Biochemist: The target is the TrbM protein from Pseudomonadaceae: MKLNKLLTSIWLGTLLVASVPAHAKDPCKTVLCMWGKLKGAGTVDNCDSAVSDYFDIIKKKKGKIRWSATADARQDFLDSCPAADSDKTKQINNKFGKLRG

The starting antibody Fv, numbered sequentially along each chain, is: VH: EVQLQESGPSLVKPSQTLSLTCSVTGDSVTNIYWSWIRKFPGNKLEYMGYIRLAGNADYHPSLKSRISITRDTSKNQYYLQLNSVTTEDTATYYCASREDLVWGAGTTVTVSS VL: DIVLTQSPATLSVTPGDSVSLSCRASQSVDDDLHWYQQKSHESPRLLIKYASTLESGIPSRFSGSGSGTDFTLSINSVETEDFGMYFCQQDDDSRLTFGGGTKLEIK

Structure prediction before any mutation:
């Protein structure tokens, strides 16, 4: 009982200290993945979270999705990649900026 | 209490470049999107384009070959440049926020010989 | 571009009349449709945002309705200060567009 309580306390303390890191968004990976999606690469490996980062950007007002504002926020996310070609990020967002994903 | 004021020439000759300044008070020019809109004789309104948070701009396709929208963050101003103007560019030019449009007072520009 | 068609082009009324102004979009704009008033030599003034939300400081005789493609601005008991141009604007698309306007004039 004492060892189990101690091990349980260590595990609880370890879990609290070693909390799962928040997913860090990577706009440059998203640009690469979404460019691949735009060009018809189909399902691209290791892109699920980066694609979700893009499509999970949603702007709402009064409980409704505002698609123009959503597209603007998605464009800003792609453009936060310093290496991204603005012509390519515009093409991505023209196709996908107003889609639910 | 966002306030916008246009400034620039009231007369421009054909083939020249129209340059306008929008002075912004009550918010930073980097915090939201800022646009240019013009009203032709006959009351037609045209959305010309806007500058985004990072300083890049999106333009109406009909103007893309001759329009530039830029900003100066140290002056809290943004600018319209329209090249190769014709008499058909005669209009009242407004600066405005893009969302929940807050309009400037407008400045009338005549393009004439 | 999304075309906004306003009708009628001109409404001639006597103060005290109630009127309705129409705006029709070429495709759905959901409720991302806004109404402006512009009097001579003034900046446009926002009246209604998101189809039906009255902007702060706008008299309650103004109201908006509709969604999708068909929208209406209503003015109950027009006052002399209400004469001028009215136009709708959509921002459902990043290329904002405006209607051609309705002129509200005194009969």
């Amino acid at each position: 009982m004492k060892l189990n309580k101690l091990l349980t306390s260590i595990w609880l303390g370890t879990l609290l200290v070693a909390s799962v890191p928040a997913h860090a968004k990577d706009p440059c990976k998203t640009v690469l993945c979404m460019w691949g999606k735009l060009k018809g690469a189909g399902t691209v490996d290791n892109c699920d979270s980066a694609v979700s980062d893009y499509f999970d950007i949603i702007k709402k007002k009064k409980g409704k999705i505002r698609w123009s504002a959503t597209a603007d926020a998605r464009q800003d996310f792609l453009d936060s990649c310093p290496a991204a070609d603005s012509d390519k990020t515009k093409q991505i967002n023209n196709k996908f900026g107003k889609l639910r994903g | 209490e966002v306030q916008l004021q246009e400034s620039g020439p009231s007369l421009v000759k054909p083939s020249q470049t129209l340059s306008l300044t929008c002075s912004v008070t009550g918010d930073s020019v980097t915090n939201i999107y800022w646009s240019w809109i013009r009203k032709f004789p006959g009351n037609k309104l045209e959305y010309m384009g806007y500058i985004r948070l990072a300083g890049n701009a999106d333009y109406h396709p009909s103007l893309k070959s001759r329009i530039s929208i830029t900003r100066d963050t140290s002056k809290n101003q943004y600018y319209l440049q329209l090249n190769s103007v014709t008499t058909e560019d005669t209009a009242t030019y407004y600066c405005a926020s893009r969302e929940d449009l807050v309009w400037g007072a407008g400045t009338t520009v005549t393009v004439s010989s | 571009d999304i075309v906004l068609t306003q009708s009628p082009a001109t409404l001639s009324v006597t103060p005290g009349d109630s009127v309705s102004l129409s705006c029709r979009a070429s495709q759905s704009v959901d409720d991302d449709l806004h109404w402006y008033q512009q009097k001579s030599h003034e900046s446009p003034r926002l009246l209604i945002k998101y189809a039906s939300t009255l902007e702060s400081g706008i008299p309650s005789r103004f109201s908006g309705s509709g969604s999708g493609t068909d929208f209406t601005l209503s003015i109950n008991s027009v006052e002399t200060e209400d004469f001028g141009m009215y136009f709708c604007q959509q921002d459902d698309d990043s290329r904002l567009t405006f209607g051609g306007g309705t002129k509200l004039e005194i009969k």

Structural biologist: All structures and binding effects here are computed predictions, with no experimental measurements behind them.

Biochemist: In the first round, where does light-chain D32I stand relative to the starting sequence?

Structural biologist: Behind it in predicted binding, so the start remains the parent sequence. Light-chain Asp32 forms a salt bridge with target Arg66, and isoleucine has no charge to replace it. That may explain the loss, but the variant cannot be placed reliably on the target.

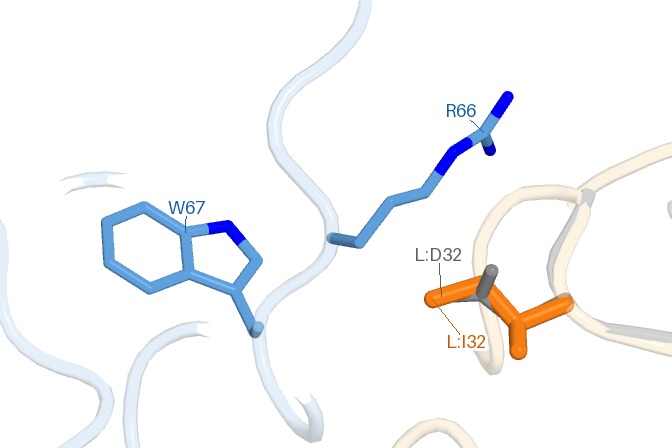
Light-chain D32I, overlaid on the earlier pose near target Arg66 and Trp67, with the old side chain gray, the new one orange and target residues blue. Throughout, dashed lines are the polar contacts of just the one model drawn; the text follows the consensus of the predictions, so the two can differ.

Biochemist: Is heavy-chain Y33R expected to enhance or reduce affinity?

Structural biologist: It is expected to reduce it, so tyrosine stays. Heavy-chain Tyr33 lies against target Asp72 and Asp76, hydrogen bonding to Asp76 and the backbone of Asp72. Arginine would complement their charge, but perhaps cannot reproduce that fit. Its own contacts are uncertain, as no dependable pose emerges.

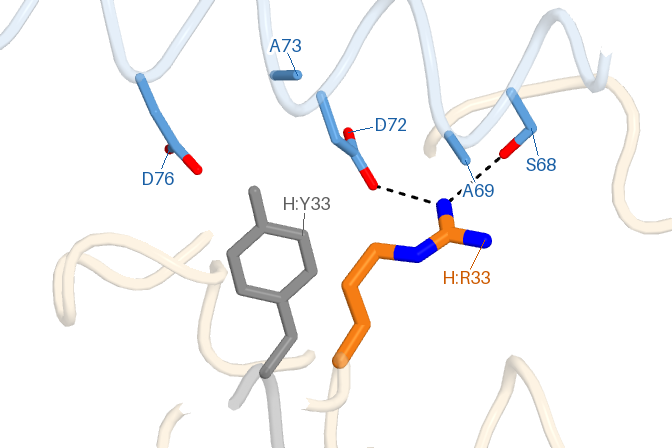
Heavy-chain Y33R with target Ser68, Ala69, Asp72, Ala73 and Asp76.

Biochemist: Does heavy-chain L53K make a better or a worse binder?

Structural biologist: A better one, by prediction, and it becomes the parent sequence. Leucine simply rests against target Asp76. Lysine keeps that contact and adds a salt bridge, although heavy-chain Arg52 loses its own bridge to the same aspartate. A long side chain with a positive tip probably suits this acidic spot better than a pure hydrocarbon.

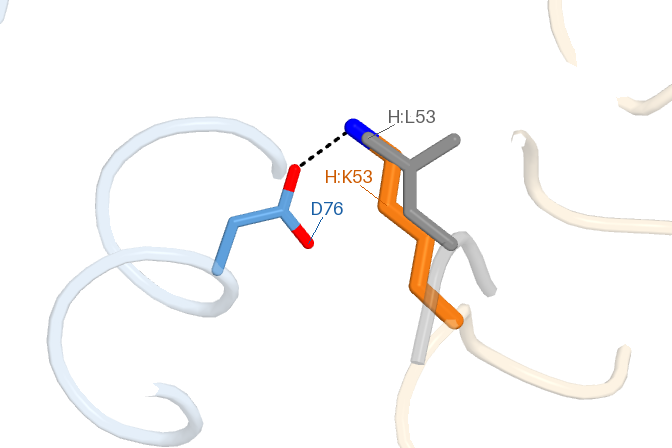
Heavy-chain L53K beside target Asp76.

Biochemist: If the binder carries heavy-chain N56S, does binding get stronger?

Structural biologist: Yes, modelled binding strengthens, and the substitution is kept. Asparagine only grazes target Asp79 and Ser86, whereas the shorter serine hydrogen bonds to Asp79. The binder also shifts: heavy-chain Tyr50 and Arg52 settle against target Asp72 and Asp76, respectively, and the backbone of heavy-chain Lys53 bonds to that Asp76. Light-chain Tyr50 loses its packing against target Arg66, and light-chain Asp93 its bridge to target Lys98. The benefit may reflect both the hydroxyl and the repositioning.

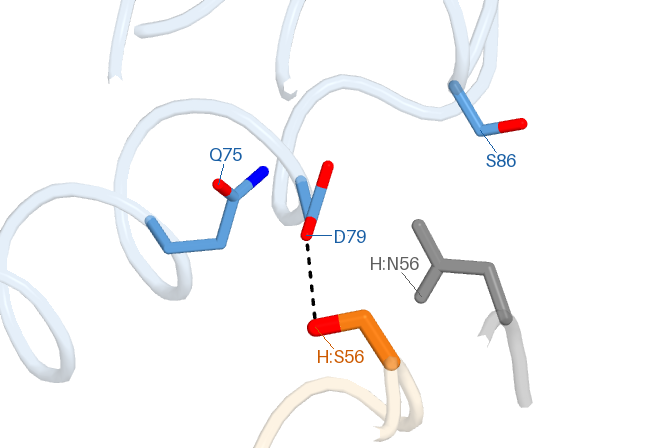
Heavy-chain N56S with target Gln75, Asp79 and Ser86.

Biochemist: Does the light-chain D92Y variant bind more tightly than the parent sequence?

Structural biologist: Yes, it is predicted to, and it carries forward. A salt bridge to target Arg66 gives way to tyrosine packing against that residue. Aromatic rings sit well against arginine, and with other light-chain aspartates nearby, extra contact surface may be worth more than another charge.

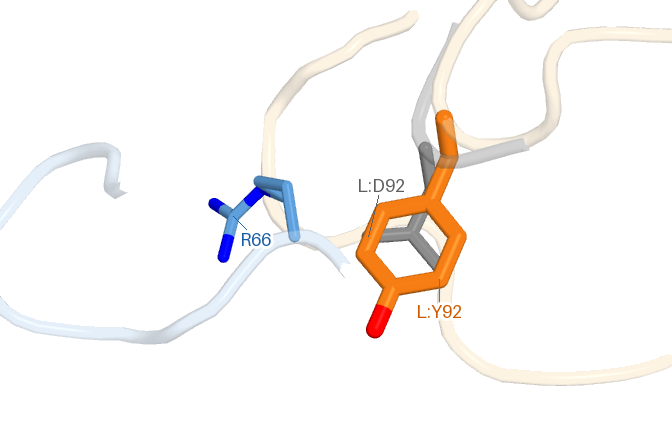
Light-chain D92Y beside target Arg66.

Biochemist: Is the binder worse after heavy-chain Y33D?

Structural biologist: Yes, predicted binding is far worse, and the substitution is dropped. Tyrosine packs against target Asp72 and Asp76 and hydrogen bonds to the latter. The variant has no trustworthy pose, but replacing the ring with a negative charge beside two carboxylates probably adds repulsion to lost contact.

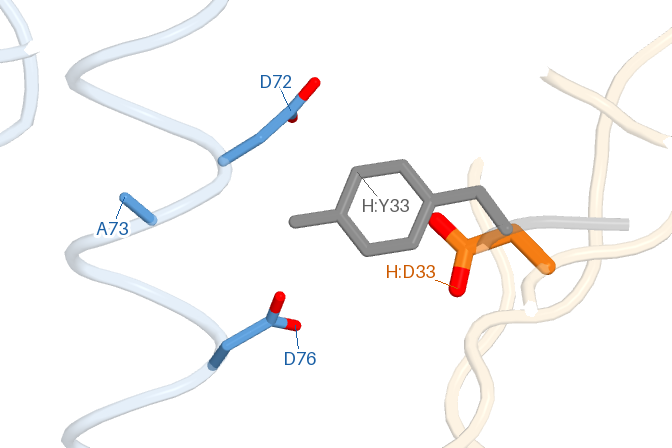
Heavy-chain Y33D with target Asp72, Ala73 and Asp76.

Biochemist: Where does heavy-chain Y50R stand against the parent sequence?

Structural biologist: Behind it in computed binding, so it is set aside. Tyrosine's hydrogen bond and packing with target Asp72 become a salt bridge, and the binder moves. Heavy-chain Lys53 regains packing and a bridge with target Asp76, but heavy-chain Arg52 loses its packing there, and heavy-chain Lys53 and Ala54 their backbone hydrogen bonds. The new charge pairs apparently do not repay the disturbed fit.

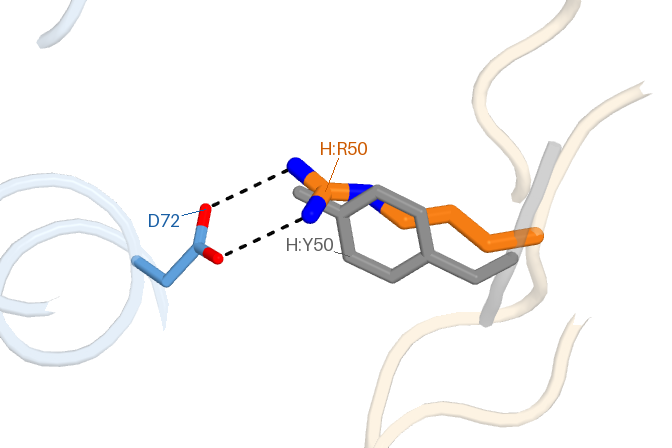
Heavy-chain Y50R beside target Asp72.

Biochemist: Should light-chain S94L enhance affinity or reduce it?

Structural biologist: A reduction is expected, so serine stays. Light-chain Ser94 hydrogen bonds with target Ser68 and Asp72. Leucine instead presses against those two and target Ala69, while heavy-chain Tyr33 loses its hydrogen bond to target Asp76. A bulky nonpolar group seems ill suited to this polar site, despite some added heavy-chain packing elsewhere.

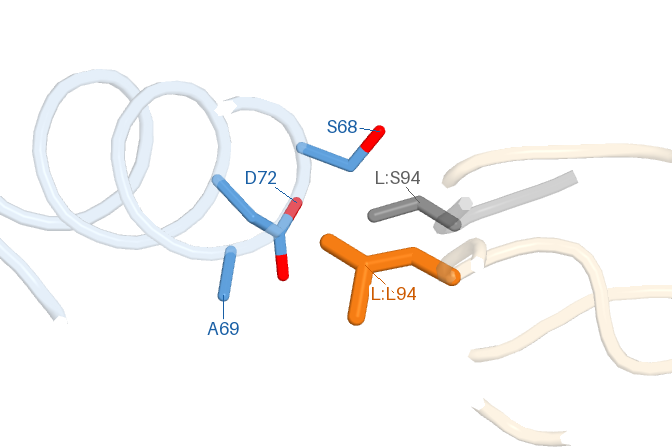
Light-chain S94L with target Ser68, Ala69 and Asp72.

Biochemist: Do heavy-chain Y33N and R98K together make a better or a worse binder?

Structural biologist: Neither; predicted binding is comparable, and the parent sequence stands. Asparagine hydrogen bonds to target Asp72, replacing tyrosine's broader contacts with Asp72 and Asp76. Lysine forms a salt bridge to target Asp72, which arginine only brushes, and bonds to target Ser68. Among other changes, heavy-chain Glu99 brings its negative charge near that aspartate. Gains and losses may cancel, but this round cannot separate the two substitutions.

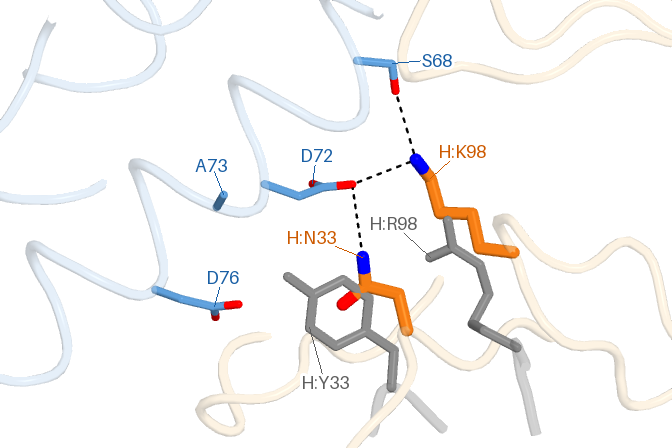
Heavy-chain Y33N and R98K with target Ser68, Asp72, Ala73 and Asp76.

Biochemist: With heavy-chain K53M, does binding get stronger?

Structural biologist: No, it weakens in the model, so lysine remains. In the parent sequence, heavy-chain Lys53 bonds to target Asp76 through its backbone; methionine hardly reaches that residue. Light-chain salt bridges also rearrange. Since leucine and methionine both trail lysine, positive charge probably helps here even without a persistent salt bridge.

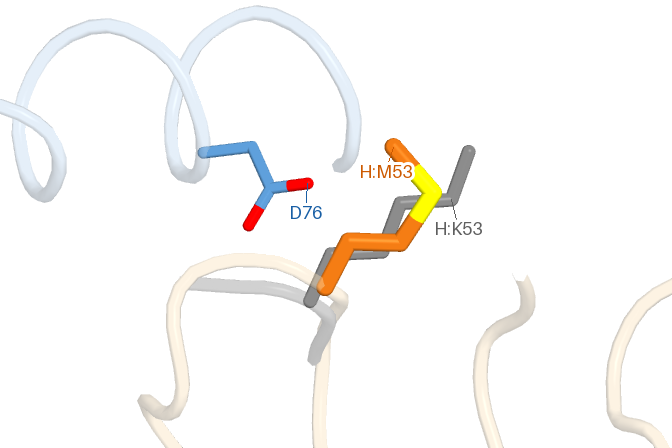
Heavy-chain K53M beside target Asp76.

Biochemist: Does the light-chain S94D variant bind more tightly?

Structural biologist: No, predicted binding is weaker, and it is discarded. Aspartate touches target Ser68 and bridges to target Lys98, but serine's hydrogen bonds disappear, as does one from light-chain Asp93 to target Ser68. Placing a carboxylate near target Asp72 may cost more than the bridge returns.

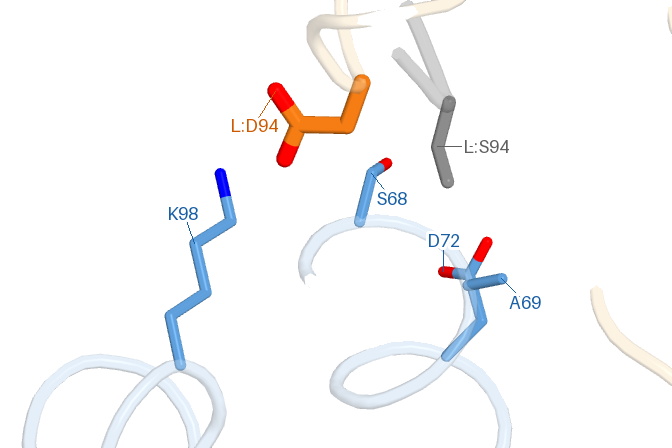
Light-chain S94D with target Ser68, Ala69, Asp72 and Lys98.

Biochemist: Is the binder worse after heavy-chain R98G?

Structural biologist: Yes, it is computed to bind worse, so arginine is retained. Arginine makes only glancing contact with target Asp72, and glycine makes no lasting contact at all. Heavy-chain Tyr33 also stops packing against target Asp76. The arginine may matter through its charge near the acidic surface, or by supporting neighboring residues.

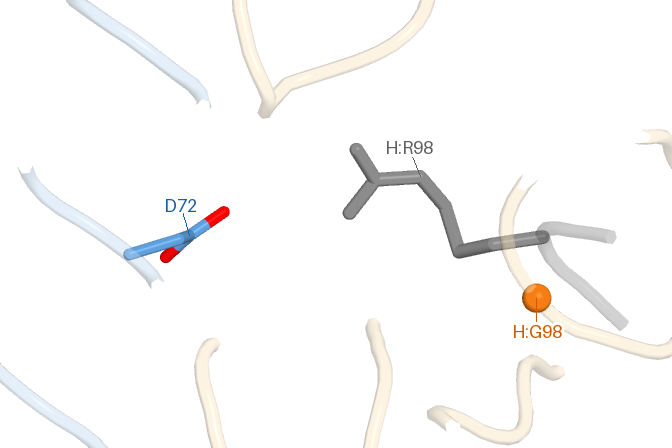
Heavy-chain R98G beside target Asp72.

Biochemist: Where does light-chain D31E stand?

Structural biologist: Level with the parent sequence in predicted binding, and it is not adopted. Aspartate bridges to target Lys61 and Lys62, while the longer glutamate merely skims Lys62. The contacts do not explain that tolerance, though keeping a negative charge near this basic loop may be enough.

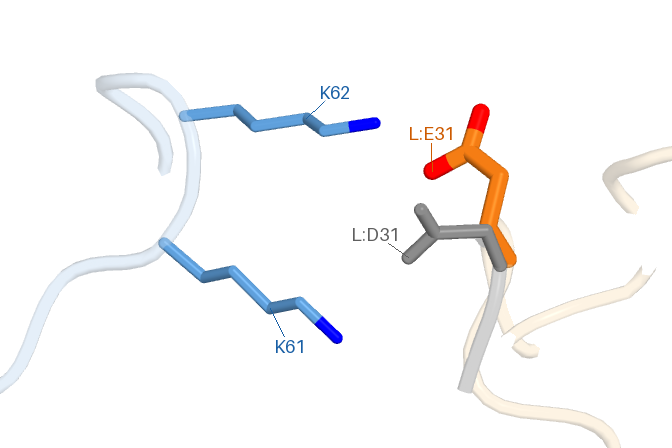
Light-chain D31E with target Lys61 and Lys62.

Biochemist: Is light-chain S94T expected to enhance or reduce affinity?

Structural biologist: It is expected to do neither, so the parent sequence is unchanged. Threonine rests against target Ser68 without serine's hydrogen bonds. Elsewhere, heavy-chain Asp58 gains a bridge to target Lys90 as some light-chain bridges vanish. Those hydrogen bonds therefore look dispensable. Given the leucine and aspartate results, being small and uncharged probably matters more.

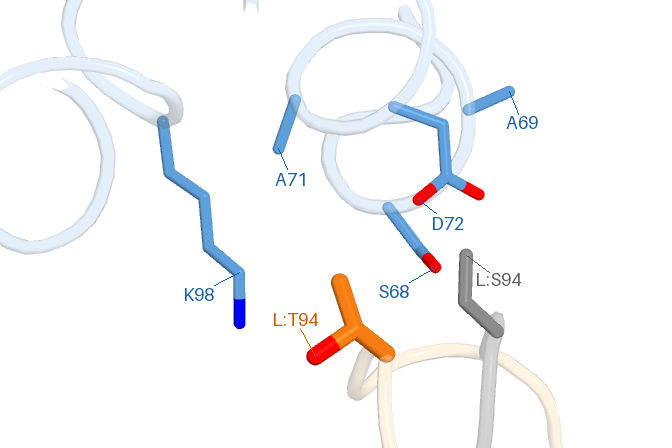
Light-chain S94T with target Ser68, Ala69, Ala71, Asp72 and Lys98.

Biochemist: Does light-chain D91S make a better or a worse binder?

Structural biologist: A better one in the predictions, and it is kept. Aspartate has no stable target contact in the parent sequence, and serine only just reaches target Ser68. Heavy-chain Asp58 gains a bridge to target Lys90, and light-chain Asp31 trades target Lys62 for Lys64, while light-chain Asp30 and Asp32 lose bridges. Removing a charge with no target partner may ease the cost of shedding water, but the contacts give no clear answer.

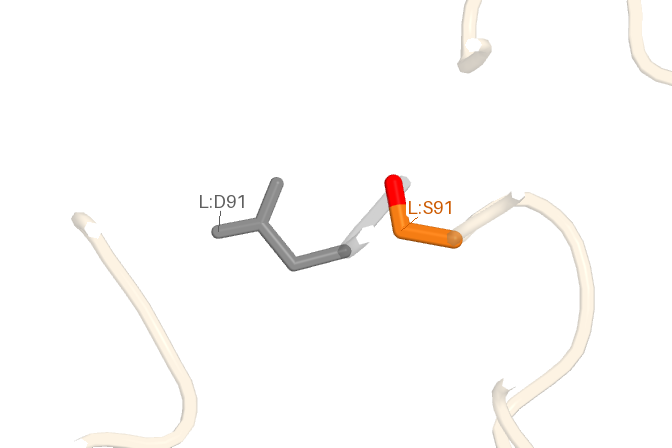
Light-chain D91S, with no target residue close enough to draw.

Biochemist: If the binder carries heavy-chain I32S and light-chain R95L, does binding get stronger?

Structural biologist: Yes, it is predicted to, and both carry forward. Neither position holds a steady contact with the target before or after, and heavy-chain Arg52 loses its packing against target Asp76. The contacts therefore leave the gain unexplained. An effect on loop shape is possible, and neither substitution can be credited alone.

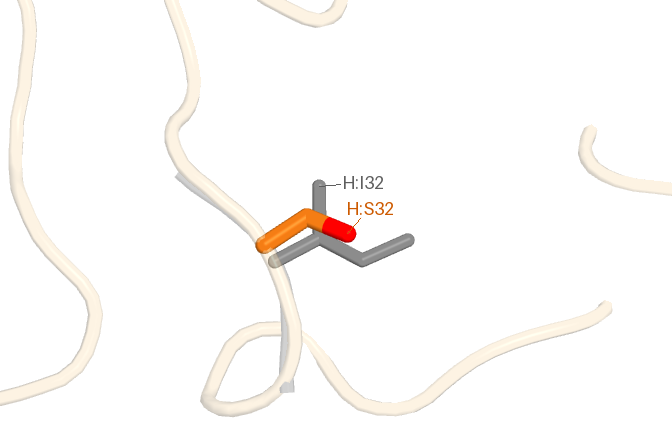
Heavy-chain I32S, with no target residue close enough to draw.

Biochemist: Which design is best overall?

Structural biologist: The one combining heavy-chain I32S, L53K and N56S with light-chain D91S, D92Y and R95L. It is predicted to bind far better than the start, with a confidently modelled interface: VH: EVQLQESGPSLVKPSQTLSLTCSVTGDSVTNSYWSWIRKFPGNKLEYMGYIRKAGSADYHPSLKSRISITRDTSKNQYYLQLNSVTTEDTATYYCASREDLVWGAGTTVTVSS VL: DIVLTQSPATLSVTPGDSVSLSCRASQSVDDDLHWYQQKSHESPRLLIKYASTLESGIPSRFSGSGSGTDFTLSINSVETEDFGMYFCQQSYDSLLTFGGGTKLEIK

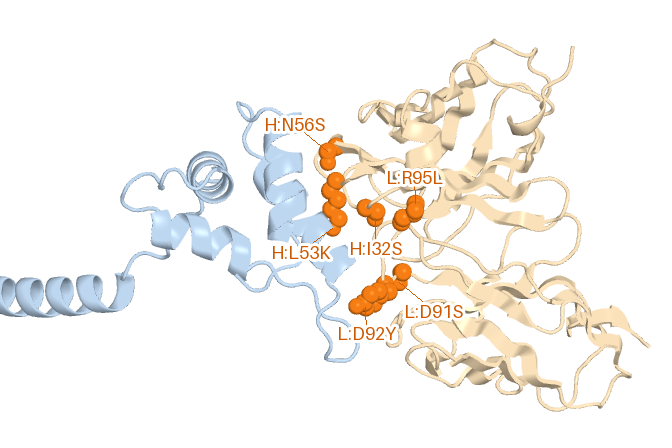
The whole final complex, with the target pale blue, the binder pale orange and side chains that differ from the start as orange spheres.

Biochemist: What does this target want from a binder?

Structural biologist: The predictions favor hydrogen bond donors and well placed positive charges against the target's helical Asp72, Asp76 and Asp79. The heavy chain supplies aromatic hydroxyls at Tyr33 and Tyr50, basic side chains at Arg52, Lys53 and Arg98, and a small hydroxyl at Ser56, while its Asp58 pairs with target Lys90.

Against the target's basic loop, they favor acidic light-chain residues at 31 and 32, facing target Lys64 and Arg66, with packing from light-chain Tyr50. Light-chain Asp93 pairs with target Lys98. Small uncharged residues suit light-chain 91 and 94, and tyrosine is preferred to aspartate at light-chain 92, although its packing does not persist in the final model.

They disfavor acid at heavy-chain 33 most strongly, and also nonpolar replacements at heavy-chain 53 or light-chain 32, glycine at heavy-chain 98, and bulk or acid at light-chain 94. Complementary charge alone is not enough: arginine in place of heavy-chain Tyr33 or Tyr50 lowers predicted binding, even though both face aspartates.